# Tuning a nanobody against a bacterial Fis-like protein

A lone cysteine sits in a loop at one end of this binding site, and a stretch of helical surface carrying both charged and aromatic side chains runs away from it. The target is a putative Fis-like DNA-binding protein from bacteria, possibly just one domain of it, and the binder is a 115-residue nanobody.

Target sequence: MTQNNLDSLNETKISLRENVAEVMRHYFASLKGEEPCNVYDFFLDEIEEPLLTVVMKYTRNNQSEAARILGVSRGTLRTMLKKFDML

Starting nanobody: QVQLVESGGALVQPGGSLRLSCAASGFTVLSARMRWYRQAPGKEREWVAGMKAGTPSASYEDSVKGRFTISRDDARNTVYLQMNSLKPEDTAVYYCNVNYKGSYWGQGTQVTVSS

The two are predicted to dock like this:
Amino acid sequence: MTQNNLDSLNETKISLRENVAEVMRHYFASLKGEEPCNVYDFFLDEIEEPLLTVVMKYTRNNQSEAARILGVSRGTLRTMLKKFDML
Amino acid sequence: QVQLVESGGALVQPGGSLRLSCAASGFTVLSARMRWYRQAPGKEREWVAGMKAGTPSASYEDSVKGRFTISRDDARNTVYLQMNSLKPEDTAVYYCNVNYKGSYWGQGTQVTVSS
């Protein structure tokens, strides 16, 4: 599954909502009869990792600033970063 | 069909060691992010350790770092959690998880640490 980024979305005037819907439609089409399983958790995990990657780059790895931008505690951010092997 | 089967849970005394296994089928463990979680009675499930696809790199929750080691055996398509210096607070059902075209969990294996 190819993941679009926001810069590409802005260039084509396709909203984030529209791109998520398109990705989801392609995902379900690609299952070819396999039963979908825990799709909510699966896609949240797939979204969180690139989100954290971009925010950490934006803040030059400043965890306090990244936590403020994301609206979570620094402890919560650190747990998320460890879960994706980013610490 | 993705399937995960945990085994190796047991009753052990504090300070003891135990190795959990997660046998996988329907995908190759090397190609996927593999994680261990645990859930103690009355508590939320918590992430314990993980390995990224295609790399020996591993990450750990603070309370287990230095005591637990996640590893994988590509030939057996199996992920392990080596648990050393076990404490009563490590008592939980341990679950293996993979995100591979969906999120899949094993049935869990009980680890009990008590004197």

All structures and binding outcomes here were predicted by computer, and none was measured. Residues are numbered sequentially along each chain, without an antibody numbering scheme. A script chose the substitutions, always in the nanobody, and each trial was compared with the baseline, the best design up to that point.

## 1. Position 101

The first trial put arginine in place of Lys101, a CDR3 residue whose backbone hydrogen-bonded to the target's Tyr27. Computed binding held steady, and the baseline stayed. Arg101 kept that bond and added a salt bridge with the target's Glu34 and a hydrogen bond to the backbone of its Ser30. These extra contacts brought no evident benefit, perhaps because water competes well for such polar partners.

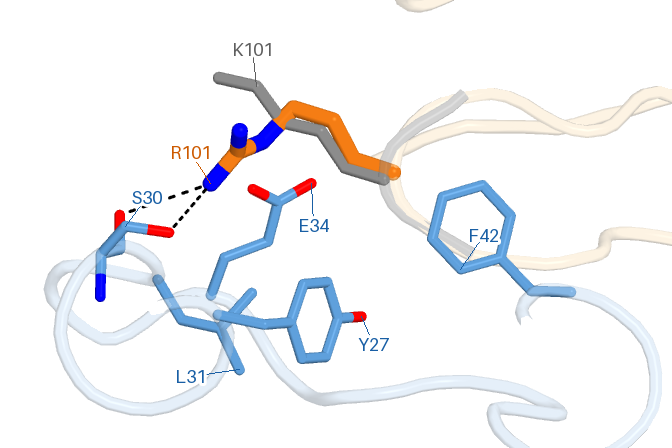
Arginine (orange) in place of Lys101 (gray), with the target's Tyr27, Ser30 and Glu34 in blue. Here and below, any dashes link polar atoms that lie close in one sampled model; some don't hold up in repeat predictions, and the text doesn't count them.

## 2. Positions 35, 102 and 103

Lysine went in place of Arg35, arginine in place of Gly102 and aspartate in place of Ser103. Arg35, in CDR1, had formed a salt bridge with the target's Asp45 and rested against its Lys83. In CDR3, Gly102 had grazed the target's Tyr27, Cys37 and Phe42, while Ser103 lay against that phenylalanine and made backbone hydrogen bonds to the target's Cys37 and Asn38.

Computed binding went down, and the variant was dropped. It had no reliable binding pose, and no single substitution could be blamed.

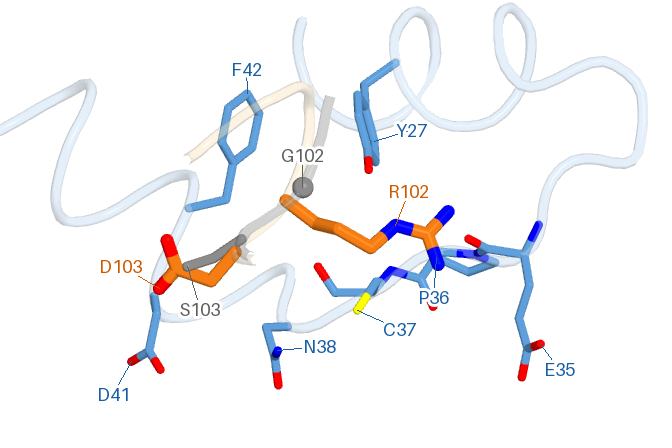
Arginine in place of Gly102 and aspartate in place of Ser103, laid onto the baseline's pose near the target's Cys37, Asn38 and Phe42.

## 3. Position 102

Asparagine was tried in place of the lightly touching Gly102. Computed binding was about the same, so glycine stayed. Asn102 hydrogen-bonded to the target's Tyr27 and the backbone of its Glu35 and Cys37, and packed against its Pro36 and Cys37. The nanobody's Ser103 picked up packing against the target's Asn38 but lost its backbone bond to Cys37, so gains and losses may have cancelled.

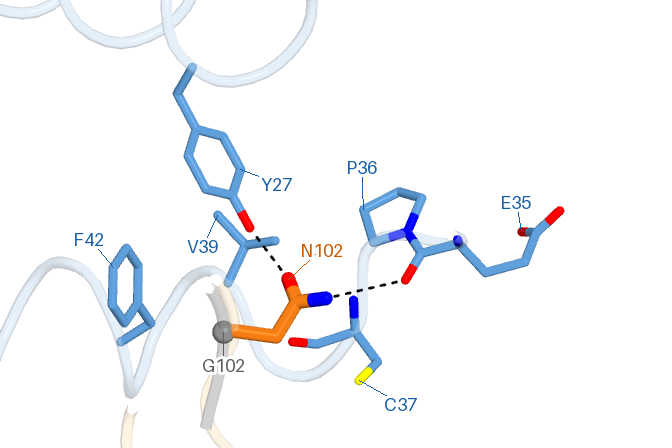
Asparagine in place of Gly102, beside the target's Tyr27, Glu35, Pro36 and Cys37.

## 4. Position 35

Serine in place of Arg35 removed the side chain that paired with the target's Asp45 and leaned on its Lys83. Computed binding hardly moved, and the baseline was kept. Ser35 made no lasting contact, but the nanobody's Tyr37 gained a hydrogen bond to the target's Lys83, and its Lys52 gained one to the backbone of the target's Phe84. The salt bridge looked dispensable, possibly because these neighbors compensated.

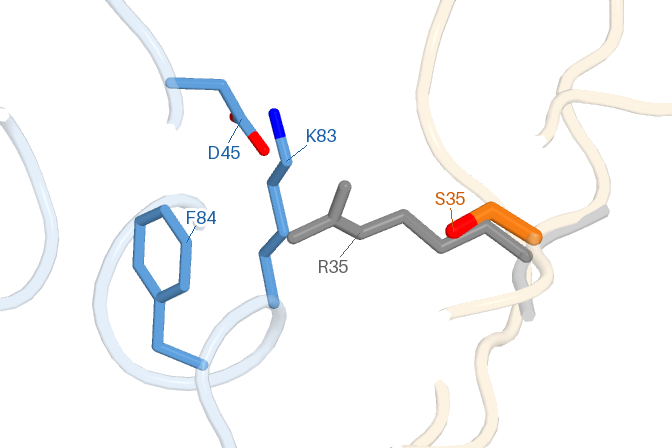
Serine in place of Arg35, near the target's Asp45, Lys83 and Phe84.

## 5. Position 99

Next came arginine in place of Asn99, a CDR3 residue that packed against the target's Phe42 and Asp45 and hydrogen-bonded to the aspartate. Computed binding fell, and asparagine remained. The complex could not be modelled with confidence. A nearby aspartate might seem to invite arginine, but its large charged tip may have been hard to fit beside the aromatic ring.

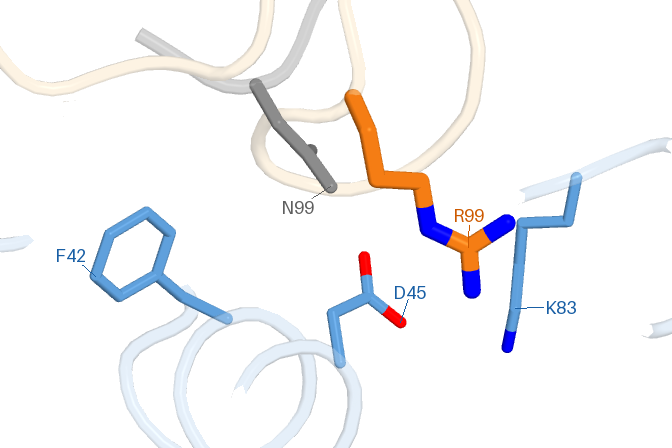
Arginine in place of Asn99, with the target's Phe42, Asp45 and Lys83.

## 6. Positions 33, 35 and 102

This trial combined serine in place of Arg33, phenylalanine in place of Arg35 and glutamate in place of Gly102. Arg33, in CDR1, had formed a salt bridge with the target's Glu49 and packed against its Phe84. Arg35 had paired with the target's Asp45, and Gly102 had made only glancing contact.

Computed binding went down, with no dependable pose, and the set was discarded. Removing two positive charges and adding a negative one plausibly suited this acidic stretch poorly.

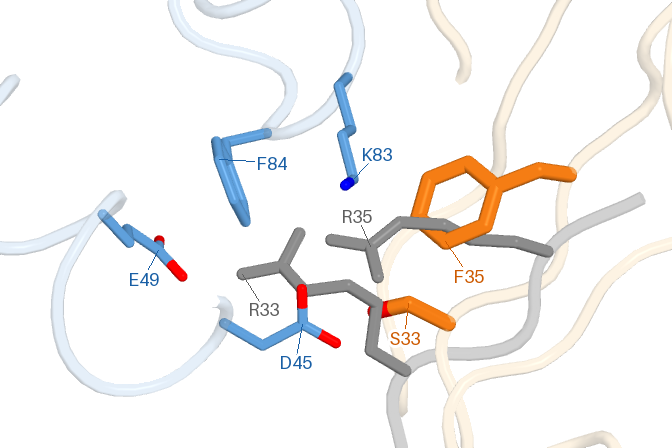
Serine in place of Arg33 and phenylalanine in place of Arg35, facing the target's Asp45, Glu49 and Phe84.

## 7. Positions 33, 35 and 102 again

The same positions took asparagine in place of Arg33, lysine in place of Arg35 and valine in place of Gly102, again replacing the partners of the target's Glu49 and Asp45. Computed binding declined, and the baseline stood. The pose was uncertain. Keeping a positive charge at position 35 was not enough, which cast suspicion on the other two changes without separating them.

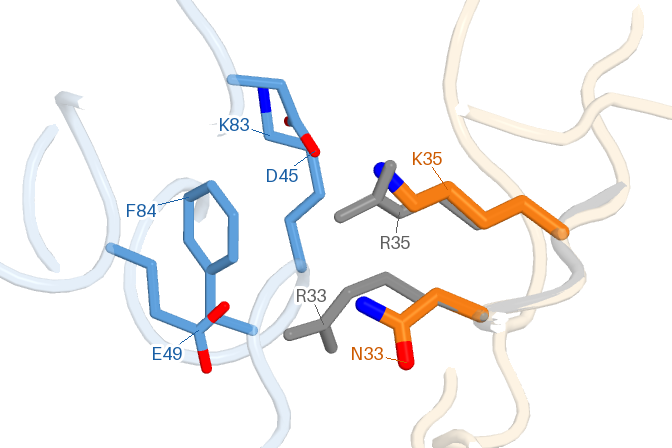
Asparagine in place of Arg33 and lysine in place of Arg35, laid onto the baseline's pose by the target's Asp45, Glu49 and Phe84.

## 8. Position 33

Phenylalanine in place of Arg33 changed only the residue touching the target's Glu49 and Phe84. Computed binding dropped, so arginine stayed. No convincing pose emerged. An aromatic ring could in principle pack against the target's phenylalanine, but it offers the glutamate no charge. Since every variant lacking Arg33 had fared worse, its combination of charge and packing probably mattered.

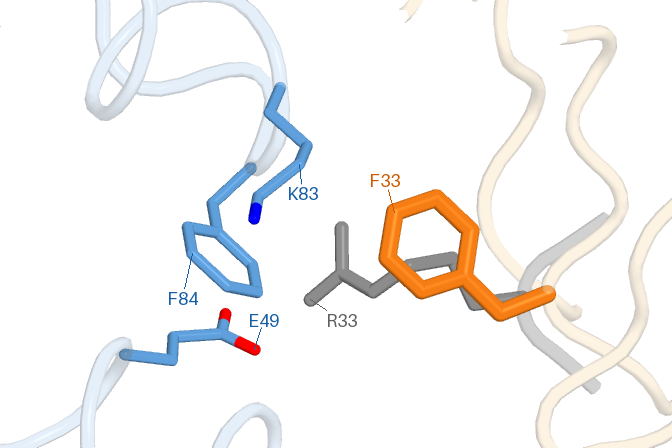
Phenylalanine in place of Arg33, near the target's Glu49 and Phe84.

## 9. Positions 35, 57 and 104

Glutamate went in place of Arg35, tyrosine in place of Ser57 and phenylalanine in place of Tyr104. The old residues had, respectively, paired with the target's Asp45, brushed its Asp85 from CDR2 and packed against its Cys37 from CDR3.

Computed binding went down, and none was kept. Without a trustworthy pose the cause stayed open, though repulsion between the new glutamate and the target's Asp45 was one candidate.

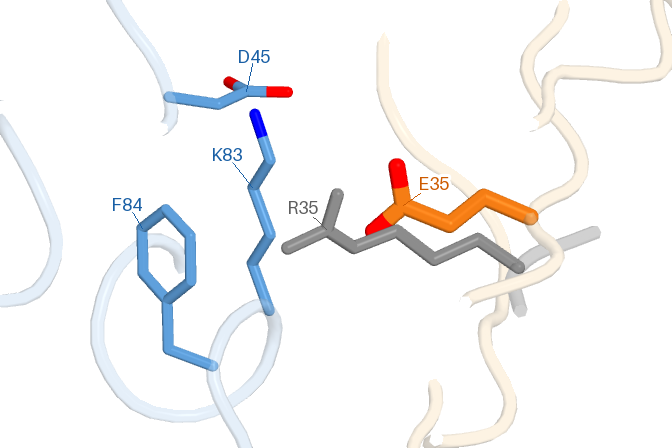
Glutamate in place of Arg35, with the target's Asp45 and Lys83.

## 10. Positions 34, 57 and 101

This trial put leucine in place of Met34, arginine in place of Ser57 and arginine in place of Lys101. Met34, in CDR1, had no regular target contact. Ser57 had skimmed the target's Asp85, and Lys101 had bonded through its backbone to the target's Tyr27.

Computed binding went up, and all three entered the baseline. Arg57 formed a salt bridge with the target's Asp85, Arg101 repeated its contacts from trial 1, and Leu34 stayed clear of the target. The nanobody's Arg33 also gained a salt bridge with the target's Asp45, and its Lys52 a hydrogen bond to the backbone of the target's Phe84. Because Arg101 alone had been neutral, the Arg57 bridge was a tempting explanation, but it was never isolated.

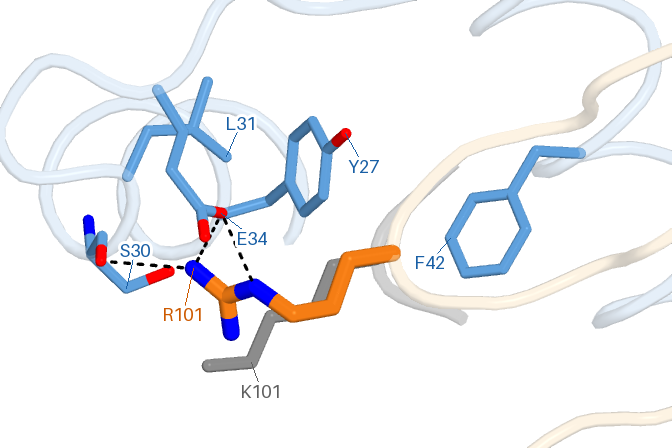
Arginine in place of Lys101, alongside the target's Tyr27, Ser30 and Glu34.

## 11. Positions 57, 101 and 102

Tyrosine was tried in place of Arg57, asparagine in place of Arg101 and leucine in place of Gly102. The arginines had paired with the target's Asp85 and Glu34, while the glycine had scarcely touched the target. Computed binding fell sharply, and the baseline held. The variant could not be placed reliably. Losing a charged partner at each end of the site may have combined with crowding from the leucine.

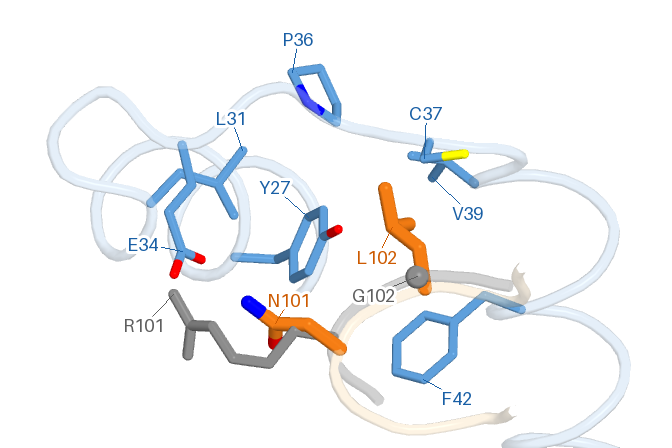
Asparagine in place of Arg101 and leucine in place of Gly102, laid onto the baseline's pose near the target's Tyr27, Glu34 and Cys37.

## 12. Position 99

Methionine in place of Asn99 replaced the residue that packed against the target's Phe42 and hydrogen-bonded to its Asp45. Computed binding rose, making this the new baseline. Met99 packed against the target's Asp41, Phe42 and Asp45, and the nanobody's Ser103 gained packing and a hydrogen bond with that same Asp41. A flexible, uncharged side chain probably fitted beside the ring better than polar asparagine or charged arginine, enough to outweigh the lost hydrogen bond.

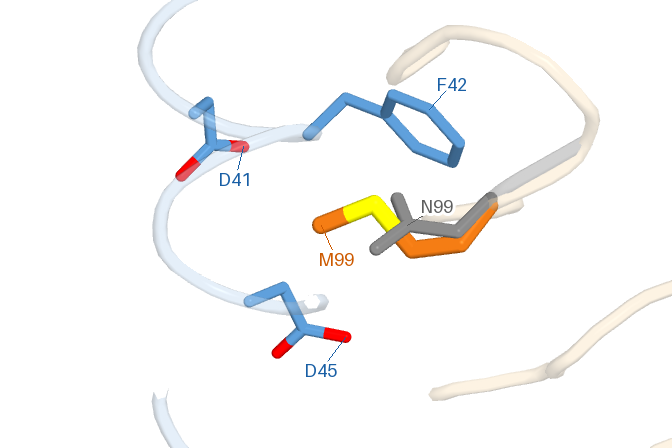
Methionine in place of Asn99, with the target's Asp41, Phe42 and Asp45.

## 13. Position 102

Lysine went in place of Gly102, which still only grazed the target's Tyr27, Cys37 and Phe42. Computed binding went down, and glycine was retained. Lys102 formed a salt bridge with the target's Glu34, bonded to the backbone of its Glu35 and packed against its Leu31 and Cys37. The nanobody's Trp105 gained a hydrogen bond to the target's Asp41.

However, the nanobody's Arg101 lost its bond to the target's Ser30, and its Ser103 lost the backbone bond to the target's Cys37. Asn102 had cost that backbone bond too, without a net penalty, so lysine's length or charge probably added a cost of its own.

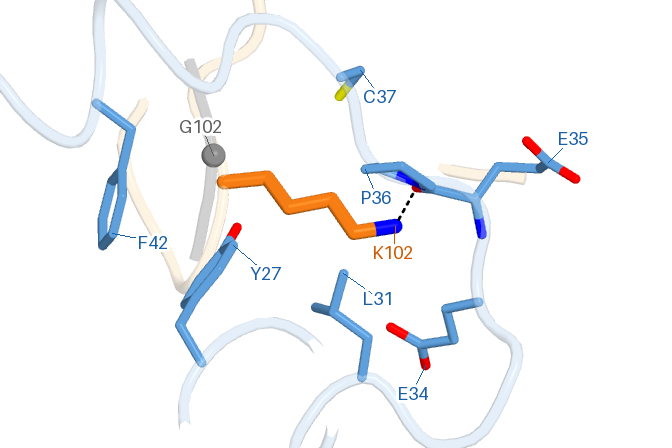
Lysine in place of Gly102, among the target's Leu31, Glu34, Glu35 and Cys37.

## 14. Position 30

Asparagine was tried in place of Leu30, a CDR1 residue with no persistent target contact. Computed binding went up, and the substitution joined the baseline. Asn30 made no persistent contact either, so the interface did not explain the gain. An effect on the shape of CDR1 was possible but speculative.

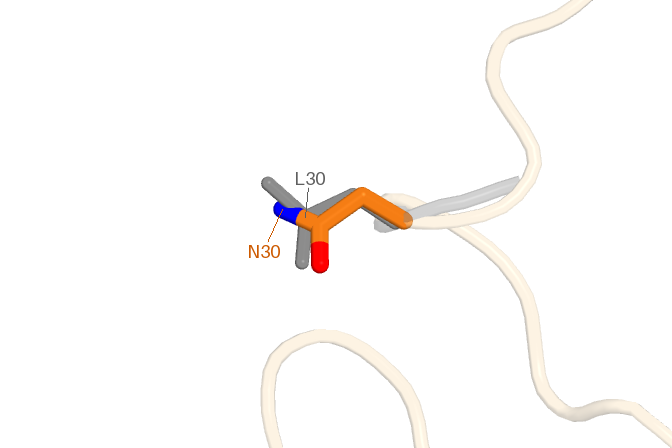
Asparagine in place of Leu30, with no target residue close enough to be drawn.

## 15. Positions 54, 57 and 99

This trial put tyrosine in place of Gly54, serine in place of Arg57 and leucine in place of Met99. Gly54, in CDR2, had no steady contact, Arg57 paired with the target's Asp85, and Met99 packed against its Phe42 and Asp45.

Computed binding dropped steeply, and the set was rejected. Tyr54 stayed off the target, Ser57 made a hydrogen bond instead of the salt bridge, and Leu99 touched the same residues as methionine. The lost charge pair was the visible difference, but losing glycine's flexibility or adding leucine's branching could also have contributed.

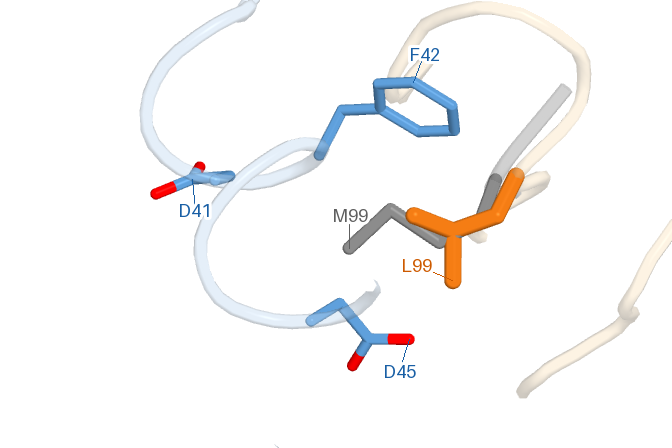
Leucine in place of Met99, near the target's Asp41, Phe42 and Asp45.

## 16. Position 59

Aspartate went in place of Ser59, a CDR2 residue that hydrogen-bonded to the backbone of the target's Lys82. Computed binding went down by a wide margin, so serine stayed. Asp59 lost that bond and pressed against the target's Asp85, putting two negative charges together. The nanobody's Arg33 and Lys52 also lost contacts with the target's Phe84, suggesting that repulsion had unsettled the surrounding patch.

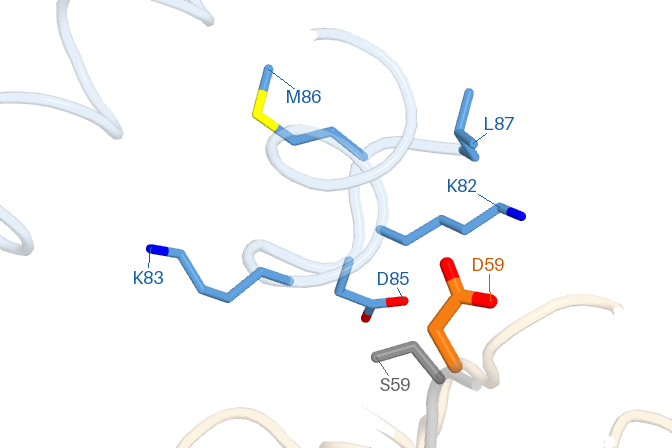
Aspartate in place of Ser59, beside the target's Lys82 and Asp85.

## 17. Position 103

Arginine was tried in place of Ser103, which lay against the target's Phe42 and made backbone bonds to its Cys37 and Asn38. Computed binding plunged, and the baseline was unchanged. No credible pose was found. Backbone bonds need the two chains close together, and a bulky side chain may have prevented that approach.

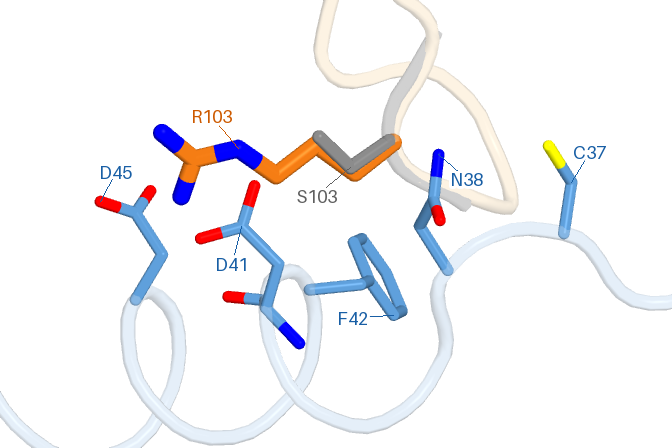
Arginine in place of Ser103, laid onto the baseline's pose near the target's Cys37, Asn38 and Phe42.

## 18. Position 102

Lysine in place of the barely engaged Gly102 returned, now in a nanobody carrying Asn30. Computed binding fell again, and glycine remained. Lys102 reached the target's Glu34, Glu35 and Cys37, and the nanobody's Trp105 bonded to the target's Asp41, while its Ser103 once more lost the backbone bond to Cys37. The repeat supported the idea that a long, charged side chain fitted poorly here despite its added contacts.

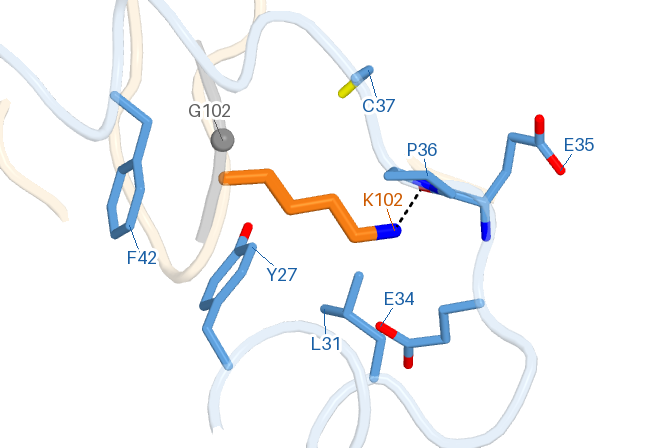
Lysine in place of Gly102, with the target's Glu34, Glu35 and Cys37.

## 19. Position 52

Glutamate went in place of Lys52, a CDR2 residue that paired with the target's Glu49, packed against its Phe84 and bonded to that residue's backbone. Computed binding was essentially unchanged, and lysine was kept. Glu52 lost those contacts and sat near the like charge of the target's Glu49. The contacts did not explain why this was tolerated.

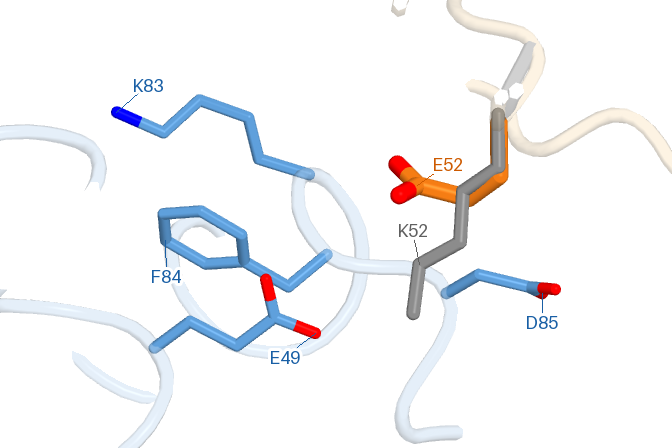
Glutamate in place of Lys52, near the target's Glu49 and Phe84.

## The resulting design

The best design was the one from trial 14, carrying Asn30, Leu34, Arg57, Met99 and Arg101. Its computed binding was far above that of the starting nanobody, although its modelled interface was only moderately certain.

Final nanobody: QVQLVESGGALVQPGGSLRLSCAASGFTVNSARLRWYRQAPGKEREWVAGMKAGTPRASYEDSVKGRFTISRDDARNTVYLQMNSLKPEDTAVYYCNVMYRGSYWGQGTQVTVSS

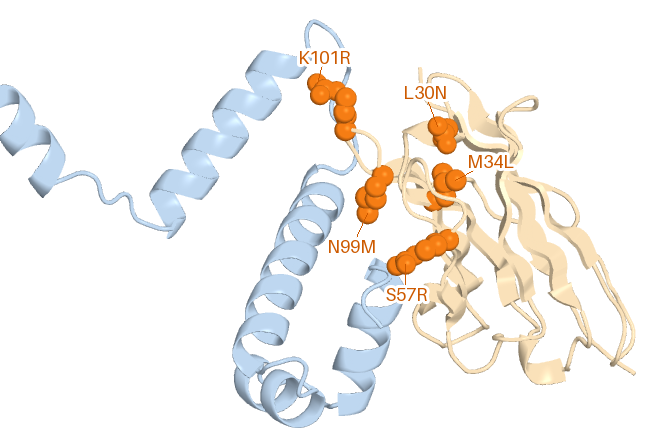
The final complex, with the target in pale blue, the nanobody in pale orange and the side chains that differ from the start as orange spheres.

## What this target wants from a binder

The predictions favored positive charge at selected positions. The nanobody's Arg33 had the best support, pairing with the target's Asp45 and Glu49 while packing against its Phe84. Arg57 opposite the target's Asp85 looked useful, though it was only ever changed in combination. The salt bridges of the nanobody's Arg35, Lys52 and Arg101 seemed less important, since single changes there made little difference. Its framework residues Trp47 and Asp62 met the target around Lys82 but were never varied.

Against the target's Phe42, the predictions favored flexible, uncharged methionine at binder position 99. Along the target's cysteine loop they favored small residues: glycine at binder position 102, with asparagine tolerated, and serine at 103, whose backbone bonded to the loop. Small, neutral serine also suited binder position 59, and asparagine was preferred at 30 for reasons the contacts did not reveal.

The substitutions to avoid, on these predictions, were aspartate at binder position 59, phenylalanine at 33, arginine at 99 or 103, and lysine at 102. Extra contacts alone were a poor guide to computed binding, particularly where CDR3 already lay close against the target's backbone.